Scientist: The target is a DUF2255 family protein from Actinomycetes: MEIATTAWTKDELDAFERVSEIRVAGARRDGSLRSWRIVWHAVVDGQLLVRSVNGPEAQWYVGVLRQLRGGVAWDGEERDVAFVLDDSLDDELDAAYVARYGNGAPTRRLNAEPARGTTLRVDAR

The starting nanobody, numbered sequentially, is: QVQLVESGGGLVQAEGSLRLSCLVSGDAFIGYQMGWYRQAPGKQREFVARIYLLGIIKYADSVRGRFTISKDNSKKTLYLQMGSLQPEDTAVYYCRLRSYGEYWGQGTQVTVSS

Predicted structure:
């Protein structure tokens, strides 16, 4: 079932550029949120993108996949979101992670399999 | 070492059906993401169908409703059941596996005649 979404505002995108980390949580079937997880993110072409550094079997990532819905939190703000499995910007995301976080071990892990295969676009609701 | 070997391609008339298979050798797992891509002469390789962890499936718009992706873990095989084939489906079809690496098969030709 398709969930209605909206574009991120300029202020929200600016905030995502400023903050070093965001929190994400998948929803349960009843709509309650699972536990928040700090993740590294980037904005590419107005899209908020994340990966699971510990790969596709990380509990938070599996939790997101169950409903492809949840929340994102940053700077005391919180918003309902839809998660979309989307690899169309993976090359750009690789570069954006390096630009944001440097090319140390965590970034190299994000940009390598299996983490690279976990890309989610996060759409505002 | 992981190898992917596609089979099942061939020549088929329009509105016909084919079933492609992709046998995965080397690893015990089918992987976290497996899929089919295709490339027609002179065109870029394009996404056809993908199966993710938890059995989440995505299709390209051009094939939704006509193609079905599935896998059989015991046979280490990914399938693409292609129905209602049209000449525009003519391409080399490639199997892709993403796990602790990214792997592609060598491709199998599908040709749909009118």
């Amino acid at each position: 079932m398709e969930i209605a979404t909206t574009a991120w505002t300029k202020d929200e995108l600016d905030a995502f550029e400023r903050v070093s980390e965001i929190r994400v949580a998948g929803a349960r079937r009843d709509g309650s949120l699972r536990s928040w997880r700090i993740v590294w993110h980037a904005v590419v072409d107005g899209q908020l993108l994340v990966r699971s550094v510990n790969g596709p079997e990380a509990q938070w990532y599996v939790g997101v996949l169950r409903q492809l819905r949840g929340g994102v939190a940053w700077d005391g703000e919180e918003r309902d979101v839809a998660f979309v499995l989307d690899d169309s910007l993976d090359d750009e995301l690789d570069a954006a992670y390096v630009a944001r976080y440097g090319n140390g071990a965590p970034t190299r892990r994000l940009n390598a399999e299996p983490a690279r295969g976990t890309t989610l676009r996060v759409d505002a609701r | 070492q992981v190898q992917l070997v596609e089979s099942g391609g061939g020549l088929v008339q329009a509105e016909g059906s084919l079933r492609l298979s992709c046998l995965v050798s080397g690893d015990a797992f089918i992987g976290y993401q497996m899929g089919w891509y295709r490339q027609a002469p002179g065109k870029q390789r394009e996404f056809v169908a993908r199966i993710y962890l938890l059995g989440i499936i995505k299709y390209a718009d051009s094939v939704r409703g006509r193609f079905t992706i599935s896998k059989d873990n015991s046979k280490k095989t990914l399938y693409l059941q292609m129905g209602s084939l049209q000449p525009e489906d003519t391409a080399v079809y490639y199997c892709r596996l993403r796990s602790y690496g990214e792997y592609w098969g060598q491709g199998t030709q599908v040709t749909v005649s009118s």

Colleague: Every structure and binding effect here is a computed prediction, not a measurement.

Scientist: The first step changes binder L to F at position 53 in CDR2, and Y to L at 100 in CDR3. L53 rests on target P56 and L65, Y100 on target P114. Is binding tightened or loosened?

Colleague: Greatly loosened, by the look of it. No reliable pose emerges, and neither change can be singled out.

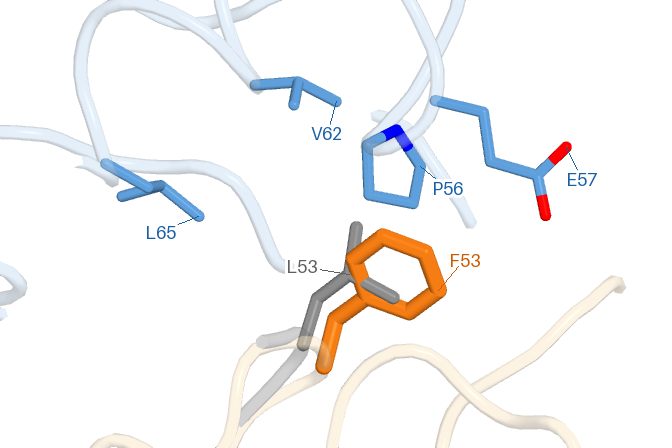
L to F at 53 near target P56, E57, V62 and L65, with the old side chain gray, the new orange and the target blue. Dashes in these pictures mark polar contacts in a single prediction; the description keeps to bonds found in a majority of the models.

Scientist: Take Y to H at 52 and G to Y at 101. Y52 lies against target L85, and G101 grazes target E113. Does recognition improve?

Colleague: No, predicted recognition worsens sharply, with no settled placement. Histidine may cover leucine poorly, or the added tyrosine may crowd CDR3.

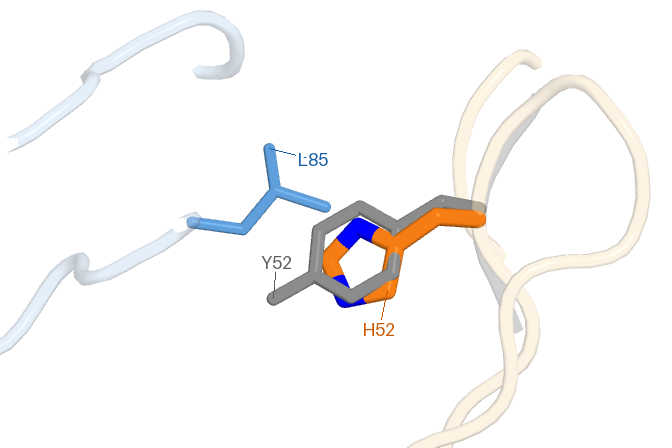
Y to H at 52 beside target L85.

Scientist: Consider Y to E at 32 in CDR1, with S to R at 99. Y32 touches target P56 and E57, while S99 brushes target E113 and P114. Which binds more tightly, variant or template?

Colleague: The template, by a wide predicted margin. The variant's position is uncertain. Glutamate might repel target E57, though the arginine could also be responsible.

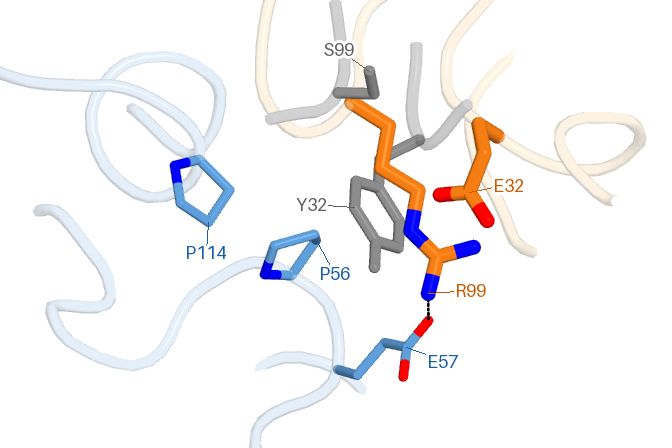
Y to E at 32 and S to R at 99, with target P56, E57 and P114.

Scientist: Try L to I at 53 and I to V at 56. L53 meets target P56 and L65, and I56 meets target L65 and L85. Does that favor binding?

Colleague: It strongly disfavors predicted binding, leaving no dependable pose. Both changes keep the side chains hydrophobic, so shape may matter here.

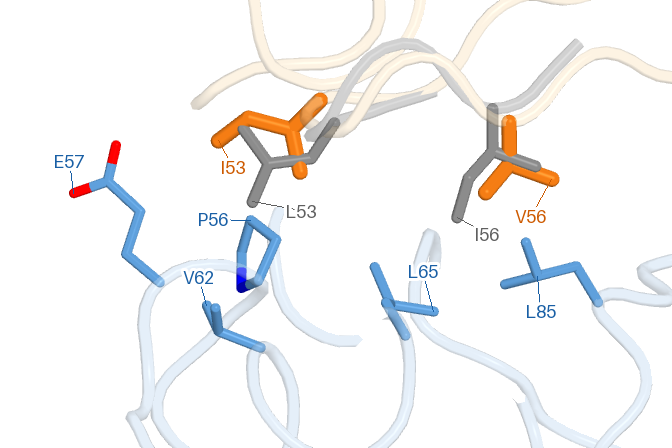
L to I at 53 and I to V at 56, with target P56, E57, V62, L65 and L85.

Scientist: Does Y to D at 52 alone, replacing the ring against target L85, hurt or help?

Colleague: It hurts badly in the prediction, and the binder finds no clear seat. A short, charged side chain is probably a poor partner for leucine.

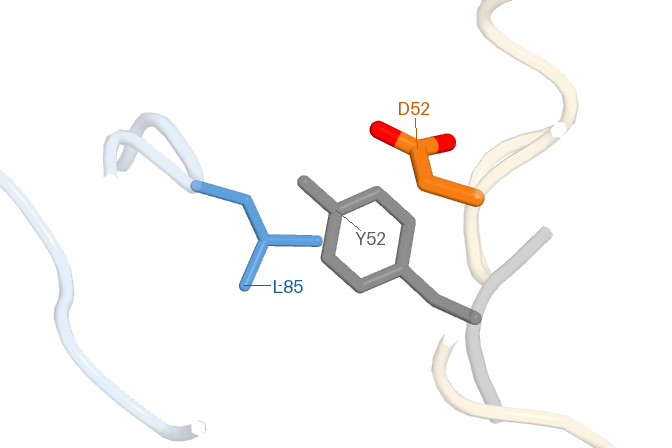
Y to D at 52 beside target L85.

Scientist: Take Y to N at 32 and R to K at 50. Y32 sits on target P56 and E57, and R50 forms a salt bridge with target D87. Does the variant hold on more tightly?

Colleague: Seemingly not; its predicted grip stays similar, and the template stands. N32 touches target P56 and G117, hydrogen bonding to the latter's backbone. K50 keeps the bridge to D87, while binder R96 loses its own. Gains and losses may cancel.

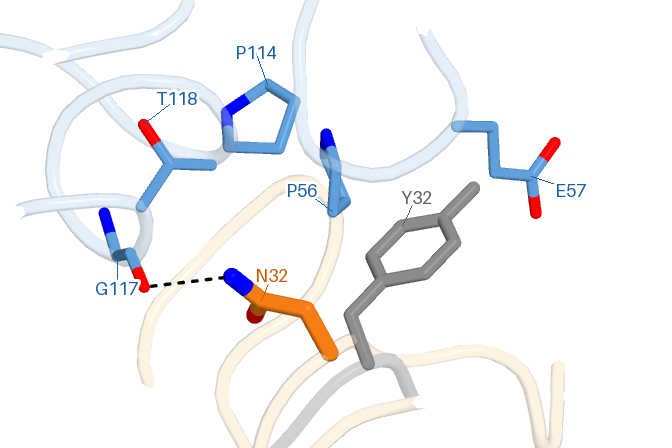
Y to N at 32, with target P56, E57, P114, G117 and T118.

Scientist: Now Y to A at 32, I to V at 56 and S to A at 99. The old residues touch target P56 and E57, L65 and L85, and, faintly, E113 and P114, respectively. Tighter or looser?

Colleague: Much looser, it appears, with no trustworthy pose. All three side chains shrink, which may remove too much contact surface.

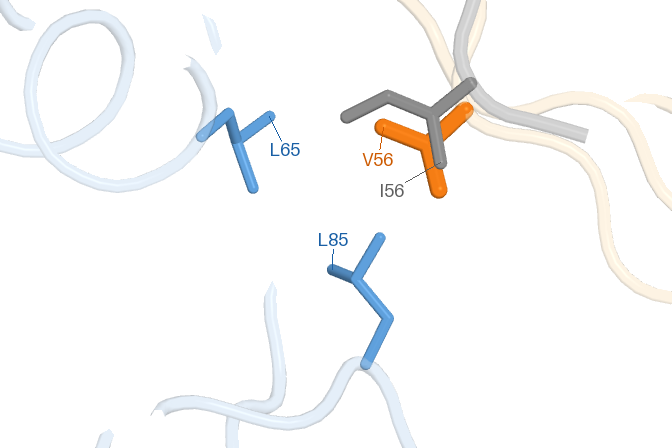
I to V at 56 beside target L65 and L85.

Scientist: Does L to P at 53, replacing the leucine on target P56 and L65, improve recognition?

Colleague: Yes, predicted recognition improves greatly, and this becomes the template. P53 keeps only the L65 contact. Binder Y37, in the framework, gains a hydrogen bond to target D87, while binder I56 leaves target L85. Proline restricts the backbone, so it may hold CDR2 in a useful shape that phenylalanine and isoleucine would not enforce.

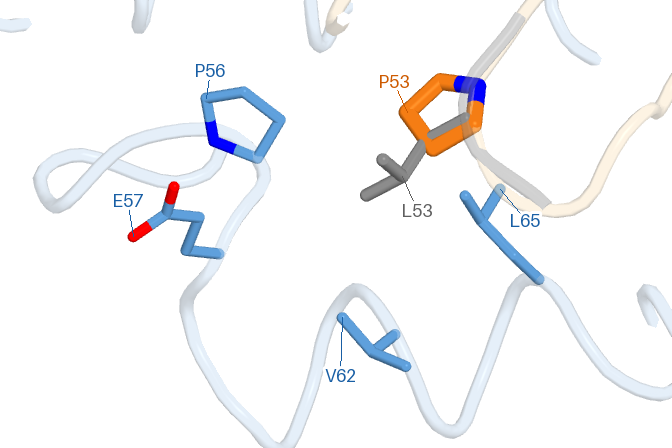
L to P at 53, with target P56, E57, V62 and L65.

Scientist: Consider F to N at 29, Y to W at 32 and I to V at 56. F29 has no stable contact. Y32 now lies on target P56, E57 and P114, hydrogen bonding to E57, and I56 touches target L65. Which binds more tightly, variant or template?

Colleague: The variant, in the prediction, so all three changes carry forward. W32 keeps tyrosine's contacts, N29 grazes target E57, and V56 brushes target L65, L68 and L85. Binder R50 also packs against target D87. The broader ring may suit the two prolines, but credit cannot be divided.

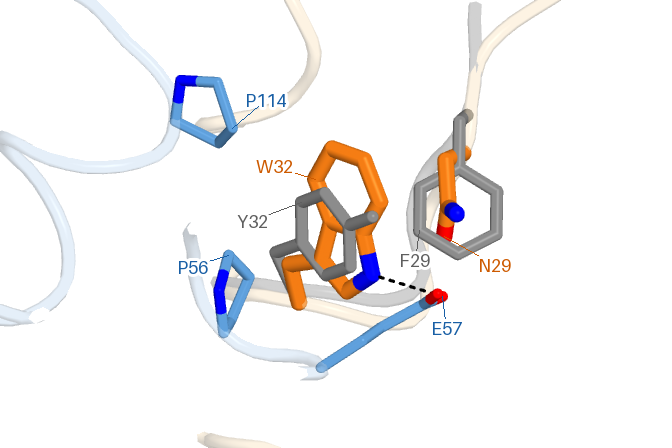
Y to W at 32 and F to N at 29, with target P56, E57 and P114.

Scientist: Y100 now only skims target E113 and P114. Does Y to D at 100 favor binding?

Colleague: It heavily disfavors modelled binding. D100 retains just a faint touch on E113. Repulsion between the acids is plausible, as is losing a ring that supports CDR3.

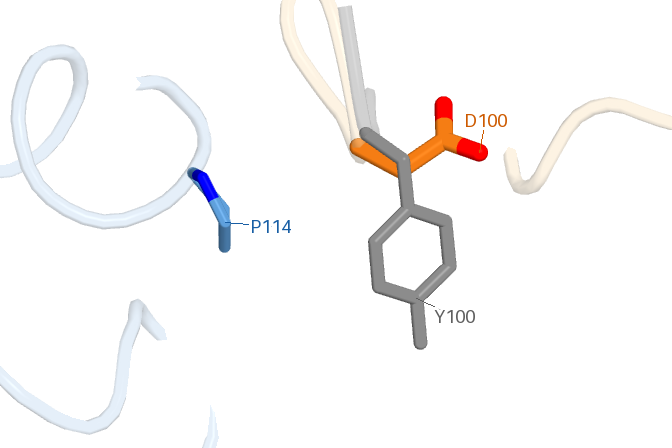
Y to D at 100 near target P114.

Scientist: Try Y to L at 52, K to R at 58 and E to D at 102. Y52 and K58 rest on target L85, K58 also hydrogen bonding to its backbone. E102 lies against like-charged target E113. Hurt or help?

Colleague: They are predicted to hurt considerably. L52 still meets L85 and D102 still meets E113, but R58 only grazes target V84 and L85, without the hydrogen bond. Binder W32 trades target E57 and P114 for T118, and binder Y100 settles on P114. The lost hydrogen bonds may explain the drop.

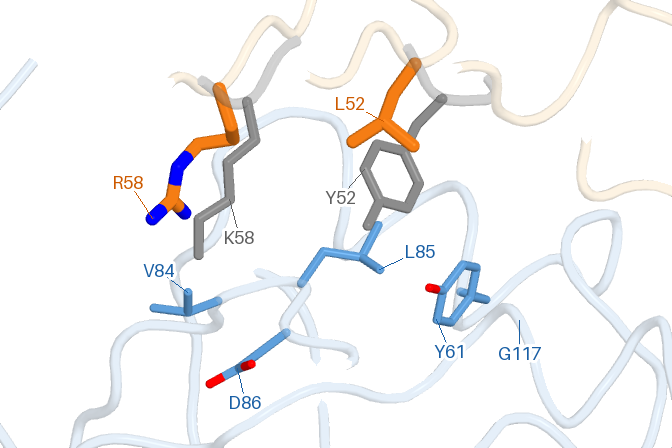
Y to L at 52 and K to R at 58, with target Y61, V84, L85, D86 and G117.

Scientist: R50 packs against target D87 and pairs with its charge. With R to Y at 50, is the hold tighter?

Colleague: Seemingly not; the computed grip loosens greatly. Y50 makes no lasting contact, although binder V56 settles onto target L85. Since lysine kept the bridge earlier, positive charge is probably what counts.

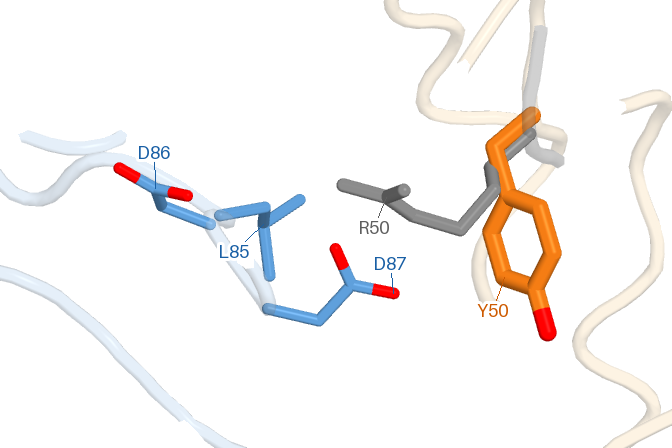
R to Y at 50, with target L85, D86 and D87.

Scientist: Take R to K at 98, Y to H at 100 and G to A at 101. R98 bridges to target D90 and E113, touches G117 and sits near positive R116. Y100 skims target E113 and P114, and G101 skims E113. Tightened or loosened?

Colleague: Loosened drastically, by the look of it, with no convincing pose. Lysine may span two acids less well than arginine, but the other changes cloud that reading.

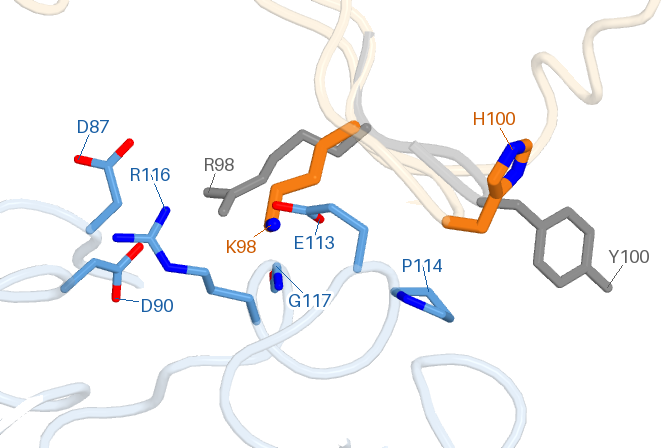
R to K at 98 and Y to H at 100, overlaid on the earlier pose, with target D87, D90, E113, P114, R116 and G117.

Scientist: What about Y to E at 52, on target L85, with Y to G at 100, by target E113 and P114? Does recognition improve?

Colleague: No, it is expected to worsen severely, and the placement is unresolved. That fits the earlier losses on replacing either tyrosine alone.

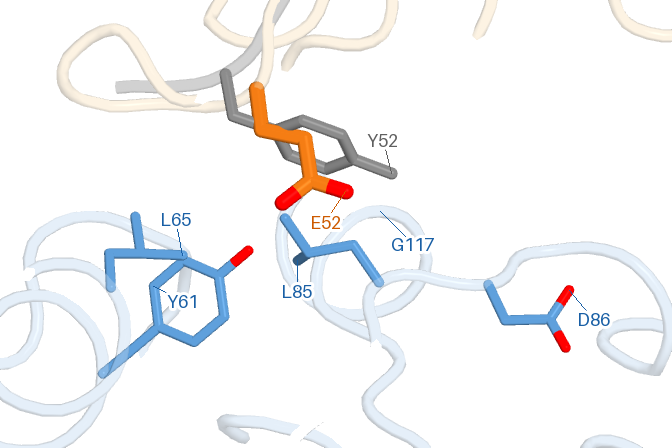
Y to E at 52, overlaid on the earlier pose, with target Y61, L65, L85, D86 and G117.

Scientist: Consider W to S at 32, R to H at 50 and S to T at 99. W32 covers target P56, E57 and P114, R50 bridges to target D87, and S99 brushes target E113 and P114. Which binds more tightly, variant or template?

Colleague: The template is predicted to, by far. The variant has no definite pose, perhaps because it gives up both a broad ring and a dependable positive charge.

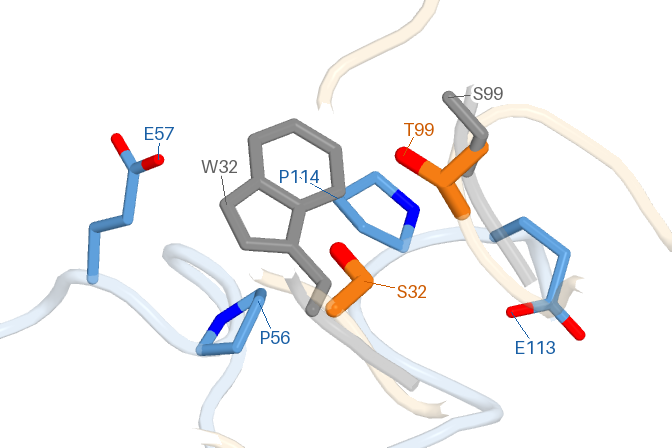
W to S at 32 and S to T at 99, with target P56, E57, E113 and P114.

Scientist: Try G to D at 55 and E to D at 102. G55 has no persistent contact, and E102 lies against target E113. Does that favor binding?

Colleague: It favors predicted binding, and both changes are kept. D55 stays clear of the target, and D102 still sits against like-charged E113, so the contacts do not explain the gain.

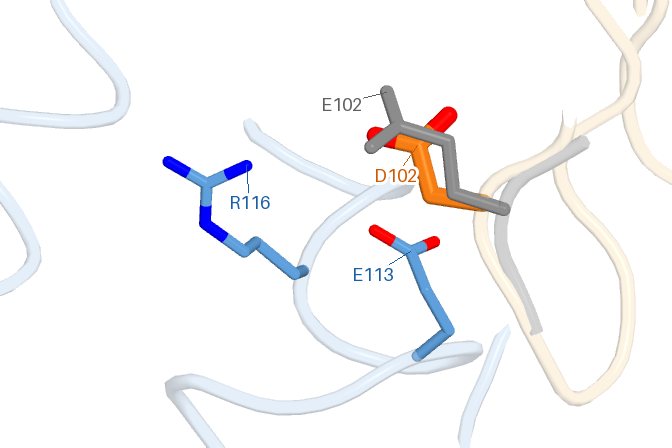
E to D at 102, with target E113 and R116.

Scientist: Which design is best overall?

Colleague: That one, with N29, W32, P53, D55, V56 and D102. Its modelled interface is confident, and it is predicted to bind far better than the start: QVQLVESGGGLVQAEGSLRLSCLVSGDANIGWQMGWYRQAPGKQREFVARIYPLDVIKYADSVRGRFTISKDNSKKTLYLQMGSLQPEDTAVYYCRLRSYGDYWGQGTQVTVSS

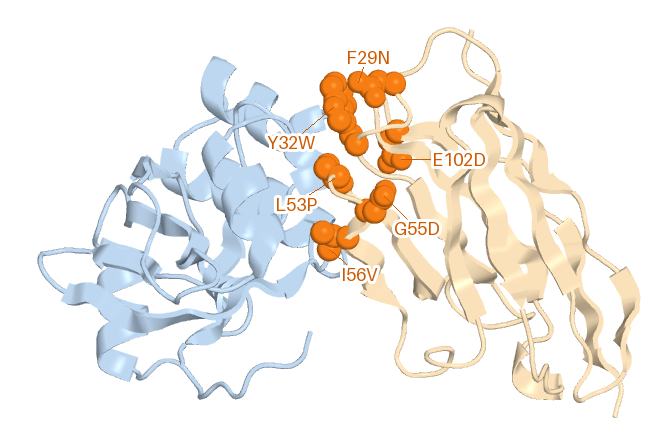
The final complex, target pale blue and binder pale orange, with side chains that differ from the start as orange spheres.

Scientist: What does this target want from a binder?

Colleague: The predictions favor positive charges facing its acids: binder R50 and R96 at target D87, and binder R98 at target D90 and E113. They favor a hydrophobic CDR2, with binder Y52 on target L85, P53 and V56 on target L65, and L54 on target V62 and R66. Proline at 53 is the clearest single gain.

Binder W32 suits target P56, E57 and P114, though a ring there may not be essential. Hydrogen bonds run from binder Y37 to target D87, and from binder Q33 and K58 to the backbones of target G117 and L85. The predictions argue against acids at binder positions 52 and 100, and against losing the charge at 50. Even the lightly touching Y100 looks worth keeping.